# A Minibinder against the EscE/YscE/SsaE Family Co-chaperone from *Shewanella*

The target was a type III secretion system needle protein co-chaperone of the EscE/YscE/SsaE family, from *Shewanella*.

Target sequence: MTASPVSMTTLEARLRANDADKEIQGIRQDLQDSSNWTKRQMNAGCRPEEYTQLTKDLAALDAANQVLDQIQSK

Starting binder design, 75 residues: MSEEEKKEKREQIQTDAAFFAVEAVREALKNGRKNIRDEVLKMMEEFKKATEDDPDLKEEEIEAPFEKILKRLDA

The structures and binding effects described here were all computed from predicted models; none was measured in an experiment.

## The Hydrophobic Face of Helix 1

The first mutant combined F19L, in helix 1 of the binder, with L73I, near the end of helix 3. It came out ahead in the prediction, by a plain margin, and became the working design, the reference for the next mutant. F19 had packed against the target's L15, I27 and I71; L19 kept L15 and I71 but gave up I27. At position 73, the contact with K56 disappeared while that with A60 remained. Elsewhere, the binder's L29 gained packing against S34. Both changes kept a nonpolar side chain on a nonpolar surface, and the smaller L19 may simply have fitted better than the aromatic ring, though the pair was not separated.

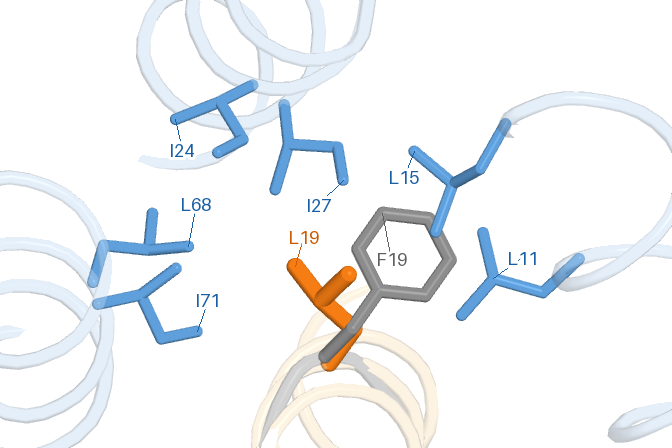
The close-up shows F19L, with the old side chain in gray, the new one in orange and the target's L11, L15, I24, I27, L68 and I71 in blue. Each close-up shows one of several predicted models, with close polar atoms joined by dashes; a bond that most other predictions lack is treated as absent in the text.

V22F, one helical turn further along helix 1, was joined to F47M in helix 2. This mutant was predicted to be strongly deleterious, so V22 and F47 stayed. In the working design V22 lay against the target's A64, V67 and L68, while F47 covered M8. The model of the mutant did not place the binder reliably, so its new contacts could not be read. One possible reason is size: F is much bulkier than V, and the space beside A64 may not have admitted it. The share due to F47M remained unknown.

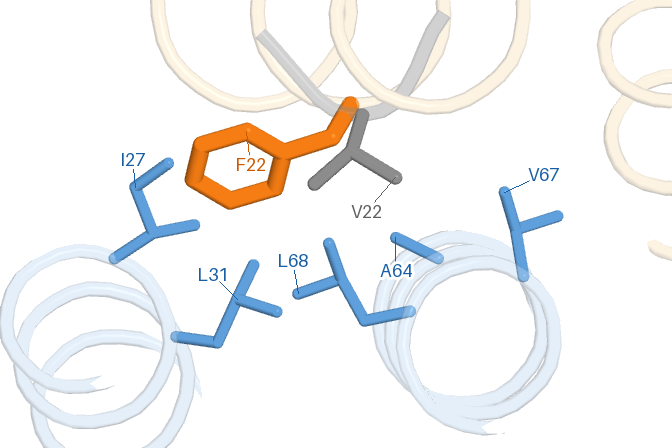
The close-up shows V22F beside the target's I27, L31, A64, V67 and L68.

## Helix 2 and the Outer Positions

The next mutant carried E4A, near the start of helix 1, and I36V, in helix 2. By the score it was far superior, and both changes entered the working design. Residue 4 had no steady contact with the target before or after. I36 had packed against D57 and A60; V36 touched only A60. Around them, L29 exchanged its packing on S34 for a hydrogen bond from its own backbone to that residue, and R72 gained a hydrogen bond to Q66. R33 lost its packing on W37, and I69 its packing on A64. This mixture of gains and losses did not account for so large an improvement, nor did it show which change was responsible.

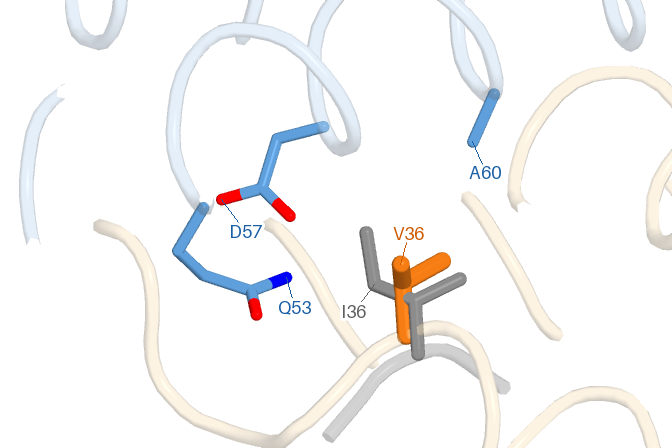
The close-up shows I36V with the target's Q53, D57 and A60.

R10K in helix 1 and K71D in helix 3 were then tried together. The change was predicted to be neutral, and the working design was kept. Neither position had a steady contact with the target in either version, which probably explains why even the reversal of charge at position 71 mattered so little. The only contact lost was a distant one, between the binder's F20 and the target's S7.

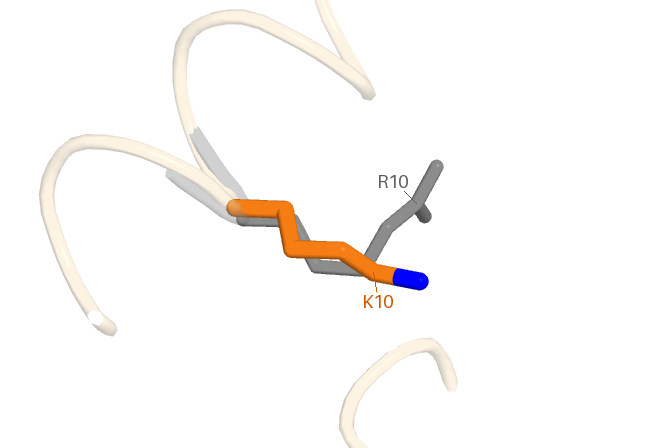
The close-up shows R10K, with no target residue close enough to be drawn.

## The Centre of Helix 1

V25T, in the middle of helix 1, was paired with F47L in helix 2. The modelled interaction got weaker, and neither change was carried forward. T25 still packed against the same three target residues as V25: A60, L61 and A64. L47, by contrast, lost the steady contact that F47 had made with M8, and A50 also lost its hold on M8. F20 no longer packed on S7, while K30 gained packing on D30 and I69 on A64. Since T resembles V in size but is more polar, a polarity cost at position 25 was plausible, but the loss around M8 could have contributed as much.

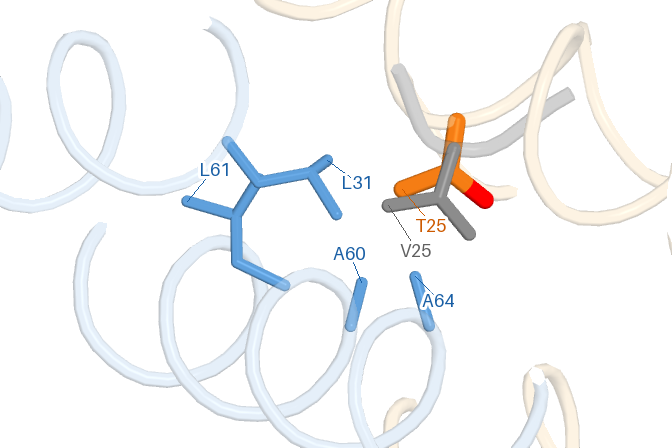
The close-up shows V25T with the target's L31, A60, L61 and A64.

Two further changes in helix 1, L19Q and R26M, made up the next mutant. It was expected to be a weaker binder, and L19 and R26 were retained. L19 had packed on L15, I24 and I71, of which Q19 kept only L15. R26 had lain close to the like-charged R14, but it also packed on I27 and D30 and formed a salt bridge with D30. M26 packed on D30 and L31 without that salt bridge. F20 lost its contacts with S7 and M8, L29 lost its backbone hydrogen bond to S34, and P65 gained packing on V67. The likeliest cost was the exchange of character at both sites: a polar side chain among nonpolar residues, and an uncharged one beside an acid.

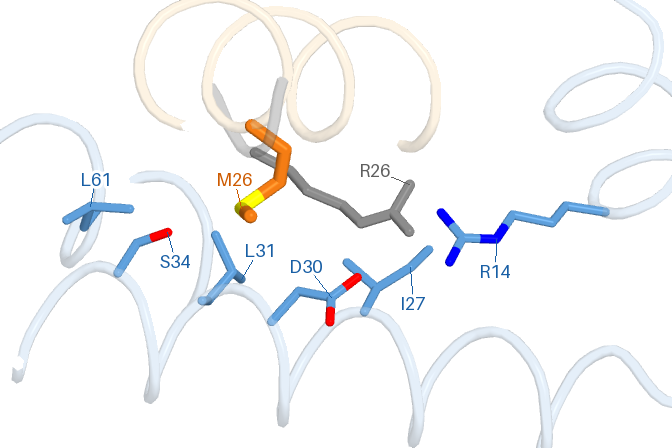
The close-up shows R26M with the target's R14, I27, D30, L31, S34 and L61.

## Helix 3 and the Alanine-Rich Surface

E23L in helix 1 and K68F in helix 3 were introduced together. The mutant was superior by the score, a plain gain, and both changes joined the working design. E23 had made only marginal contact with L11 and I27; L23 packed properly on I27. K68 had packed on Q66 and V67, and F68 added A63 to these. A50 lost its contact with M8. Both changes replaced a charged side chain with a nonpolar one near nonpolar target residues, which may have favored the pair, although their separate effects were not resolved.

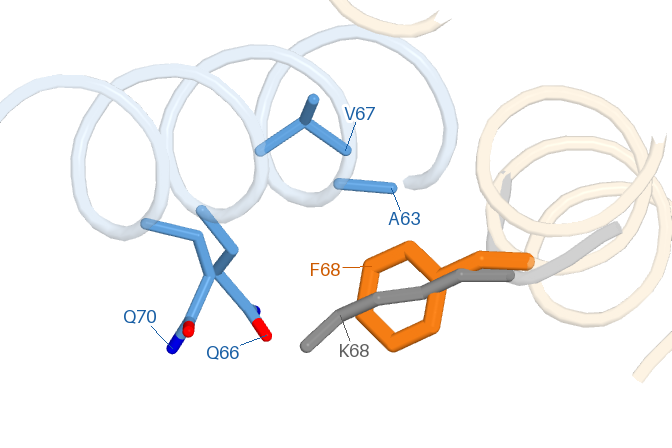
The close-up shows K68F with the target's A63, Q66, V67 and Q70.

V25E and F68D placed two acids in the interface, one in helix 1 and one in helix 3. Binding was predicted to be far weaker, and the working design did not change. V25 had packed on A60, L61 and A64, and F68 on A63, Q66 and V67. No trustworthy position for the mutant emerged from the model, so no replacement contacts could be described. Negative charge set against largely nonpolar surroundings was the probable cause.

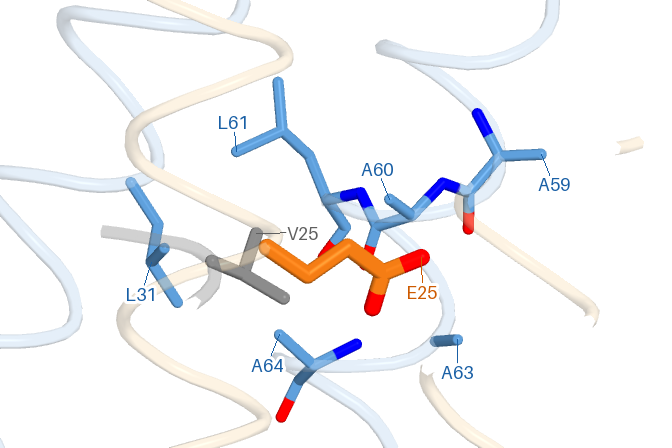
The close-up shows V25E, laid onto the earlier design's pose, with the target's L31, A59, A60, L61, A63 and A64.

V25W was next combined with R33I, a change in the loop after helix 1. The mutant fell far behind in the prediction, and V25 and R33 remained. R33 had no steady contact with the target, whereas V25 sat against A60, L61 and A64. Again the modelled placement was too uncertain to interpret. W is nonpolar enough for this surface but much larger than V, so crowding was a reasonable inference.

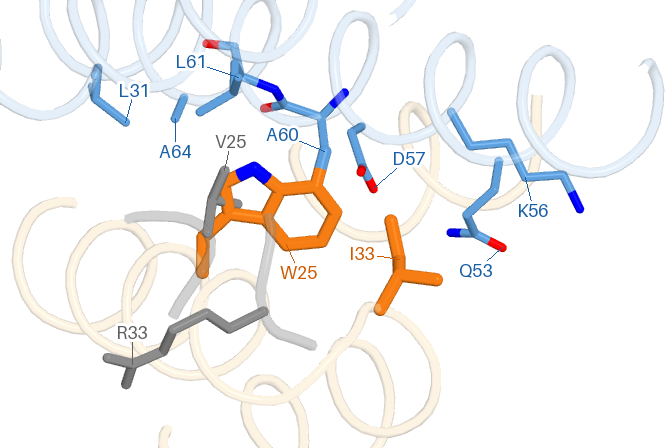
The close-up shows V25W and R33I with the target's L31, Q53, K56, D57, A60, L61 and A64.

## The D30 and M8 Contacts

R26H in helix 1 was tested with F47A in helix 2. This mutant was expected to be a weaker binder, and the working design was left as it was. R26 had packed on D30 and formed a salt bridge with it; H26 kept the packing but offered a hydrogen bond instead. A47 still touched M8, as F47 had, and L23 gained packing on L11. H is usually less positively charged than R, so a weaker attraction to D30 may have contributed, as may the smaller side chain at position 47.

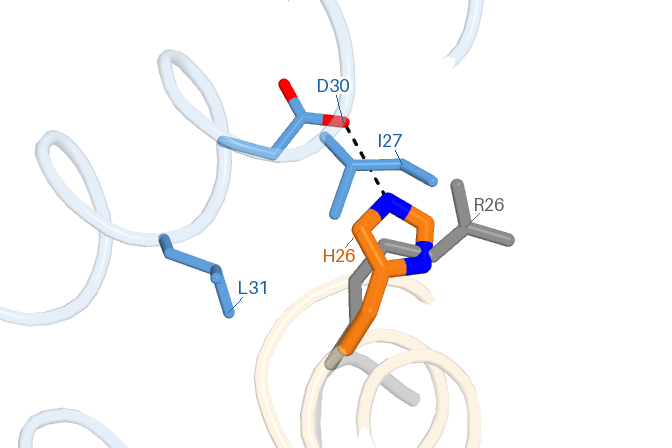
The close-up shows R26H with the target's I27, D30 and L31.

V22E, in helix 1, was joined to F47S in helix 2. The change was predicted to be severely deleterious, and neither substitution was kept. V22 had packed on A64, V67 and L68, and F47 on M8. The mutant's pose could not be modelled with confidence. An acid facing the nonpolar patch around V22 was the likely problem, though F47S also removed a large nonpolar side chain.

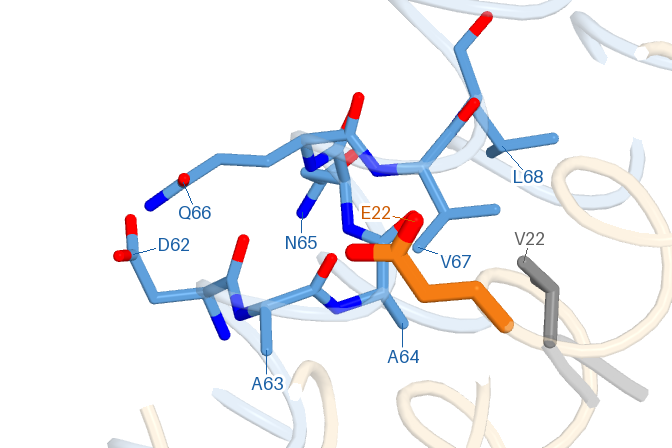
The close-up shows V22E, laid onto the earlier design's pose, with the target's D62, A63, A64, N65, Q66, V67 and L68.

## From I71 to D57

A18L and V25L enlarged two nonpolar side chains in helix 1. The modelled interaction got much weaker, and both original residues stayed. L18 extended the I71 contact of A18 to V67 and Q70, but L25 lost A64 while keeping A60 and L61. L23 gained L11, and R33 gained packing on W37 and a hydrogen bond to the backbone of S34. Against this, L29 lost its backbone hydrogen bond to S34, and V36 and I69 both lost A60. The added bulk may have shifted the binder away from A60, but the pair did not show which leucine was to blame.

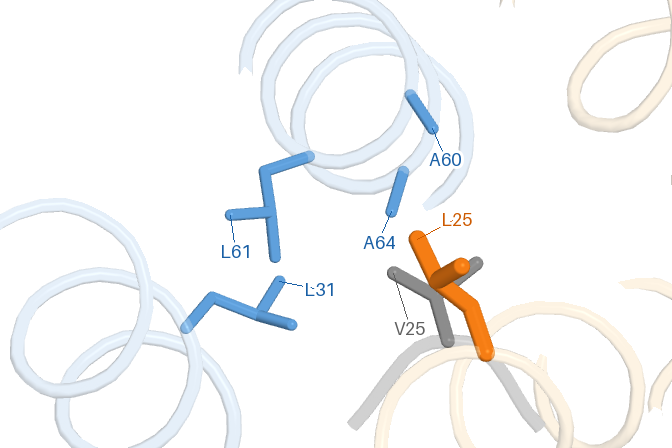
The close-up shows V25L with the target's L31, A60, L61 and A64.

T15M and F20V, also in helix 1, produced no meaningful difference in predicted binding, and the working design stood. T15 had only grazed I71 and K74, while M15 packed on both. F20 had packed on S7, M8 and L11, but V20 reached only M8. The larger side chain at one site may have offset the smaller one at the other.

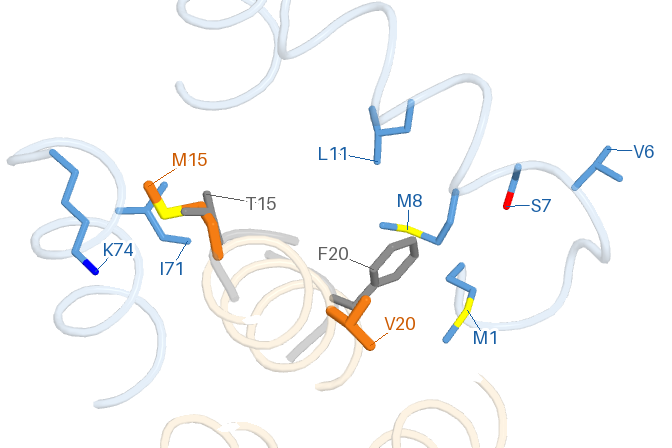
The close-up shows F20V and T15M with the target's M1, V6, S7, M8, L11, I71 and K74.

L19M in helix 1 was combined with V36H in helix 2. By the score the mutant was far inferior, and it was not adopted. L19 had packed on L11 and I71; M19 lost L11 but packed on L15, I24, L68 and I71. V36 had touched A60, whereas H36 packed on K56, D57 and A60 and formed a hydrogen bond to D57. I69 lost its contact with A60. The contacts listed therefore did not explain the large loss: most of them had increased.

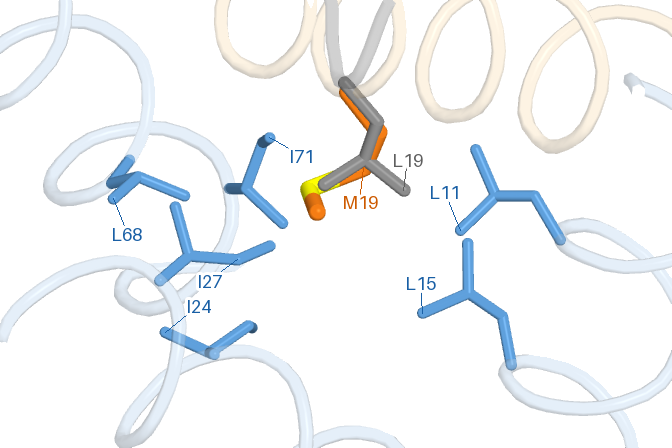
The close-up shows L19M with the target's L11, L15, I24, I27, L68 and I71.

A18E in helix 1 and I69F in helix 3 came next. The mutant was predicted to be neutral, so A18 and I69 were kept. E18 retained I71, added V67 and formed a salt bridge with K74, to which T15 also gained a hydrogen bond. F69 kept A63 and V67 but exchanged A60 for A64. Meanwhile V25 lost A64 and F68 lost Q66. The favorable charge pairing with K74 may have been cancelled by these losses.

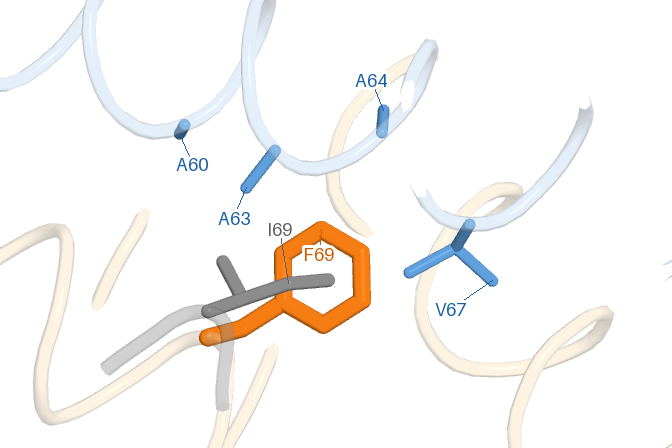
The close-up shows I69F with the target's A60, A63, A64 and V67.

D16S and L29Y were both in helix 1. Together they were expected to give a much weaker binder, and the working design was retained. D16 had lain near the like-charged E12, which S16 only grazed. L29 had packed on D57 and L61 and made a backbone hydrogen bond to S34. Y29 packed on all three residues and gained a hydrogen bond to D57, but the backbone bond was gone. R33 gained packing on W37 and a salt bridge with D57, and I69 lost A60. The larger, more polar Y may have suited this site poorly, despite its additional contacts.

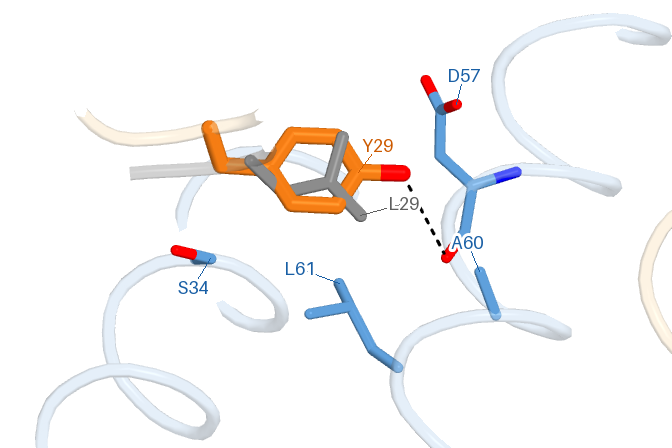
The close-up shows L29Y with the target's S34, D57, A60 and L61.

## Position 18 and the M8 End

A18Q in helix 1 was paired with A50M in helix 2. The prediction showed no clear change, and neither was carried forward. Q18 kept I71, added V67 and formed hydrogen bonds to Q70 and K74; T15 also gained one to K74. A50 had made only marginal contact with M8, and M50 made no steady contact at all. A polar side chain at position 18 evidently found partners in the model, without a net benefit for the pair.

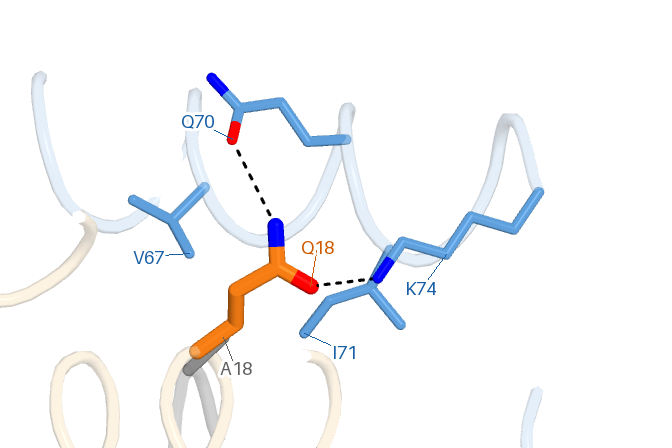
The close-up shows A18Q with the target's V67, Q70, I71 and K74.

F20W in helix 1 was tried with F68K, which restored the starting residue in helix 3. This mutant was also predicted to be about equal to the working design, which stayed in place. W20 kept M8 and gained a hydrogen bond to E12, but lost the packing of F20 on S7 and L11. K68 only grazed Q66, V67 and Q70, where F68 had packed on A63, Q66 and V67. Q12 gained packing on R16, and D16 gained packing on E12 and a salt bridge with R16. These new polar contacts may have compensated for the lost nonpolar ones.

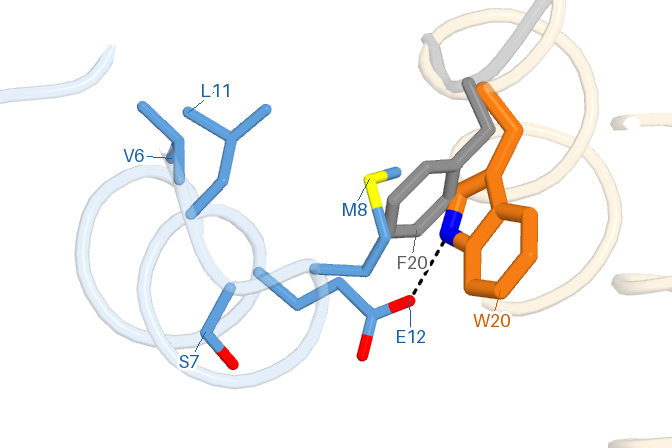
The close-up shows F20W with the target's V6, S7, M8, L11 and E12.

## The Final Design

The best design overall was the one reached with E23L/K68F. It differed from the start by E4A/F19L/E23L/I36V/K68F/L73I and was predicted to bind far better.

Final binder sequence: MSEAEKKEKREQIQTDAALFAVLAVREALKNGRKNVRDEVLKMMEEFKKATEDDPDLKEEEIEAPFEFILKRIDA

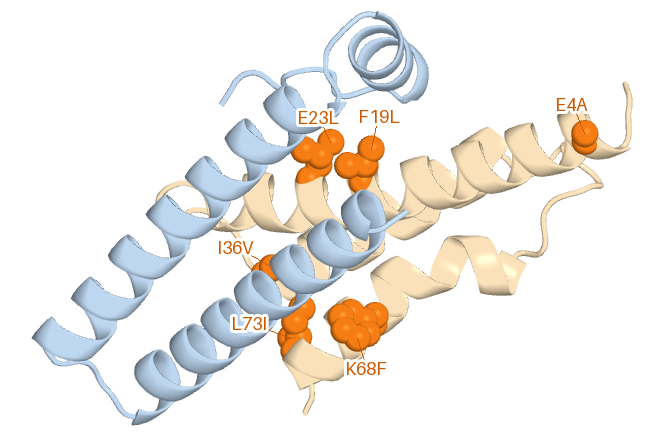
The whole final complex is shown with the target in pale blue, the binder in pale orange and the side chains that differ from the start as orange spheres.

## What the Predictions Favored on This Target

The predictions favored a binder whose helix 1 presented a nonpolar face to the target, supported by helices 2 and 3. V22 and V25 formed its centre, against A60, L61, A64, V67 and L68. No replacement at either position was retained: F and E failed at 22, and T, E, W and L at 25. Each came with a second change, but together they argued for a compact, nonpolar side chain at both sites and against acids or added bulk.

At position 19, L was the best residue tried, near L11 and I71; Q and M both appeared in weaker mutants. L29 belonged to the same face, and its one replacement, Y, also accompanied a large loss. Position 36 favored a small nonpolar residue, V, beside A60, whereas H was part of a much weaker mutant. F47, against M8, was best left aromatic, although its four replacements were always tested beside another change.

R26 was the clearest case for charge: a positive side chain facing D30 was favored over M or H. Position 18 was more permissive, accepting E or Q near K74 without gain, while L appeared only in a much weaker pair. Position 20 tolerated V or W, again in pairs.

Some advice must stay tentative. L23 and F68 arrived together in an improved mutant, yet K68 later cost nothing visible beside W20, so the value of F68 itself was uncertain; D68 appeared only in a failed pair. Nor could the large gain of E4A/I36V be assigned to either change. Finally, more contacts did not guarantee a better prediction, as L19M/V36H and D16S/L29Y showed. For this target, the predictions favored side chains matched in size and polarity to their surroundings over simply adding contacts.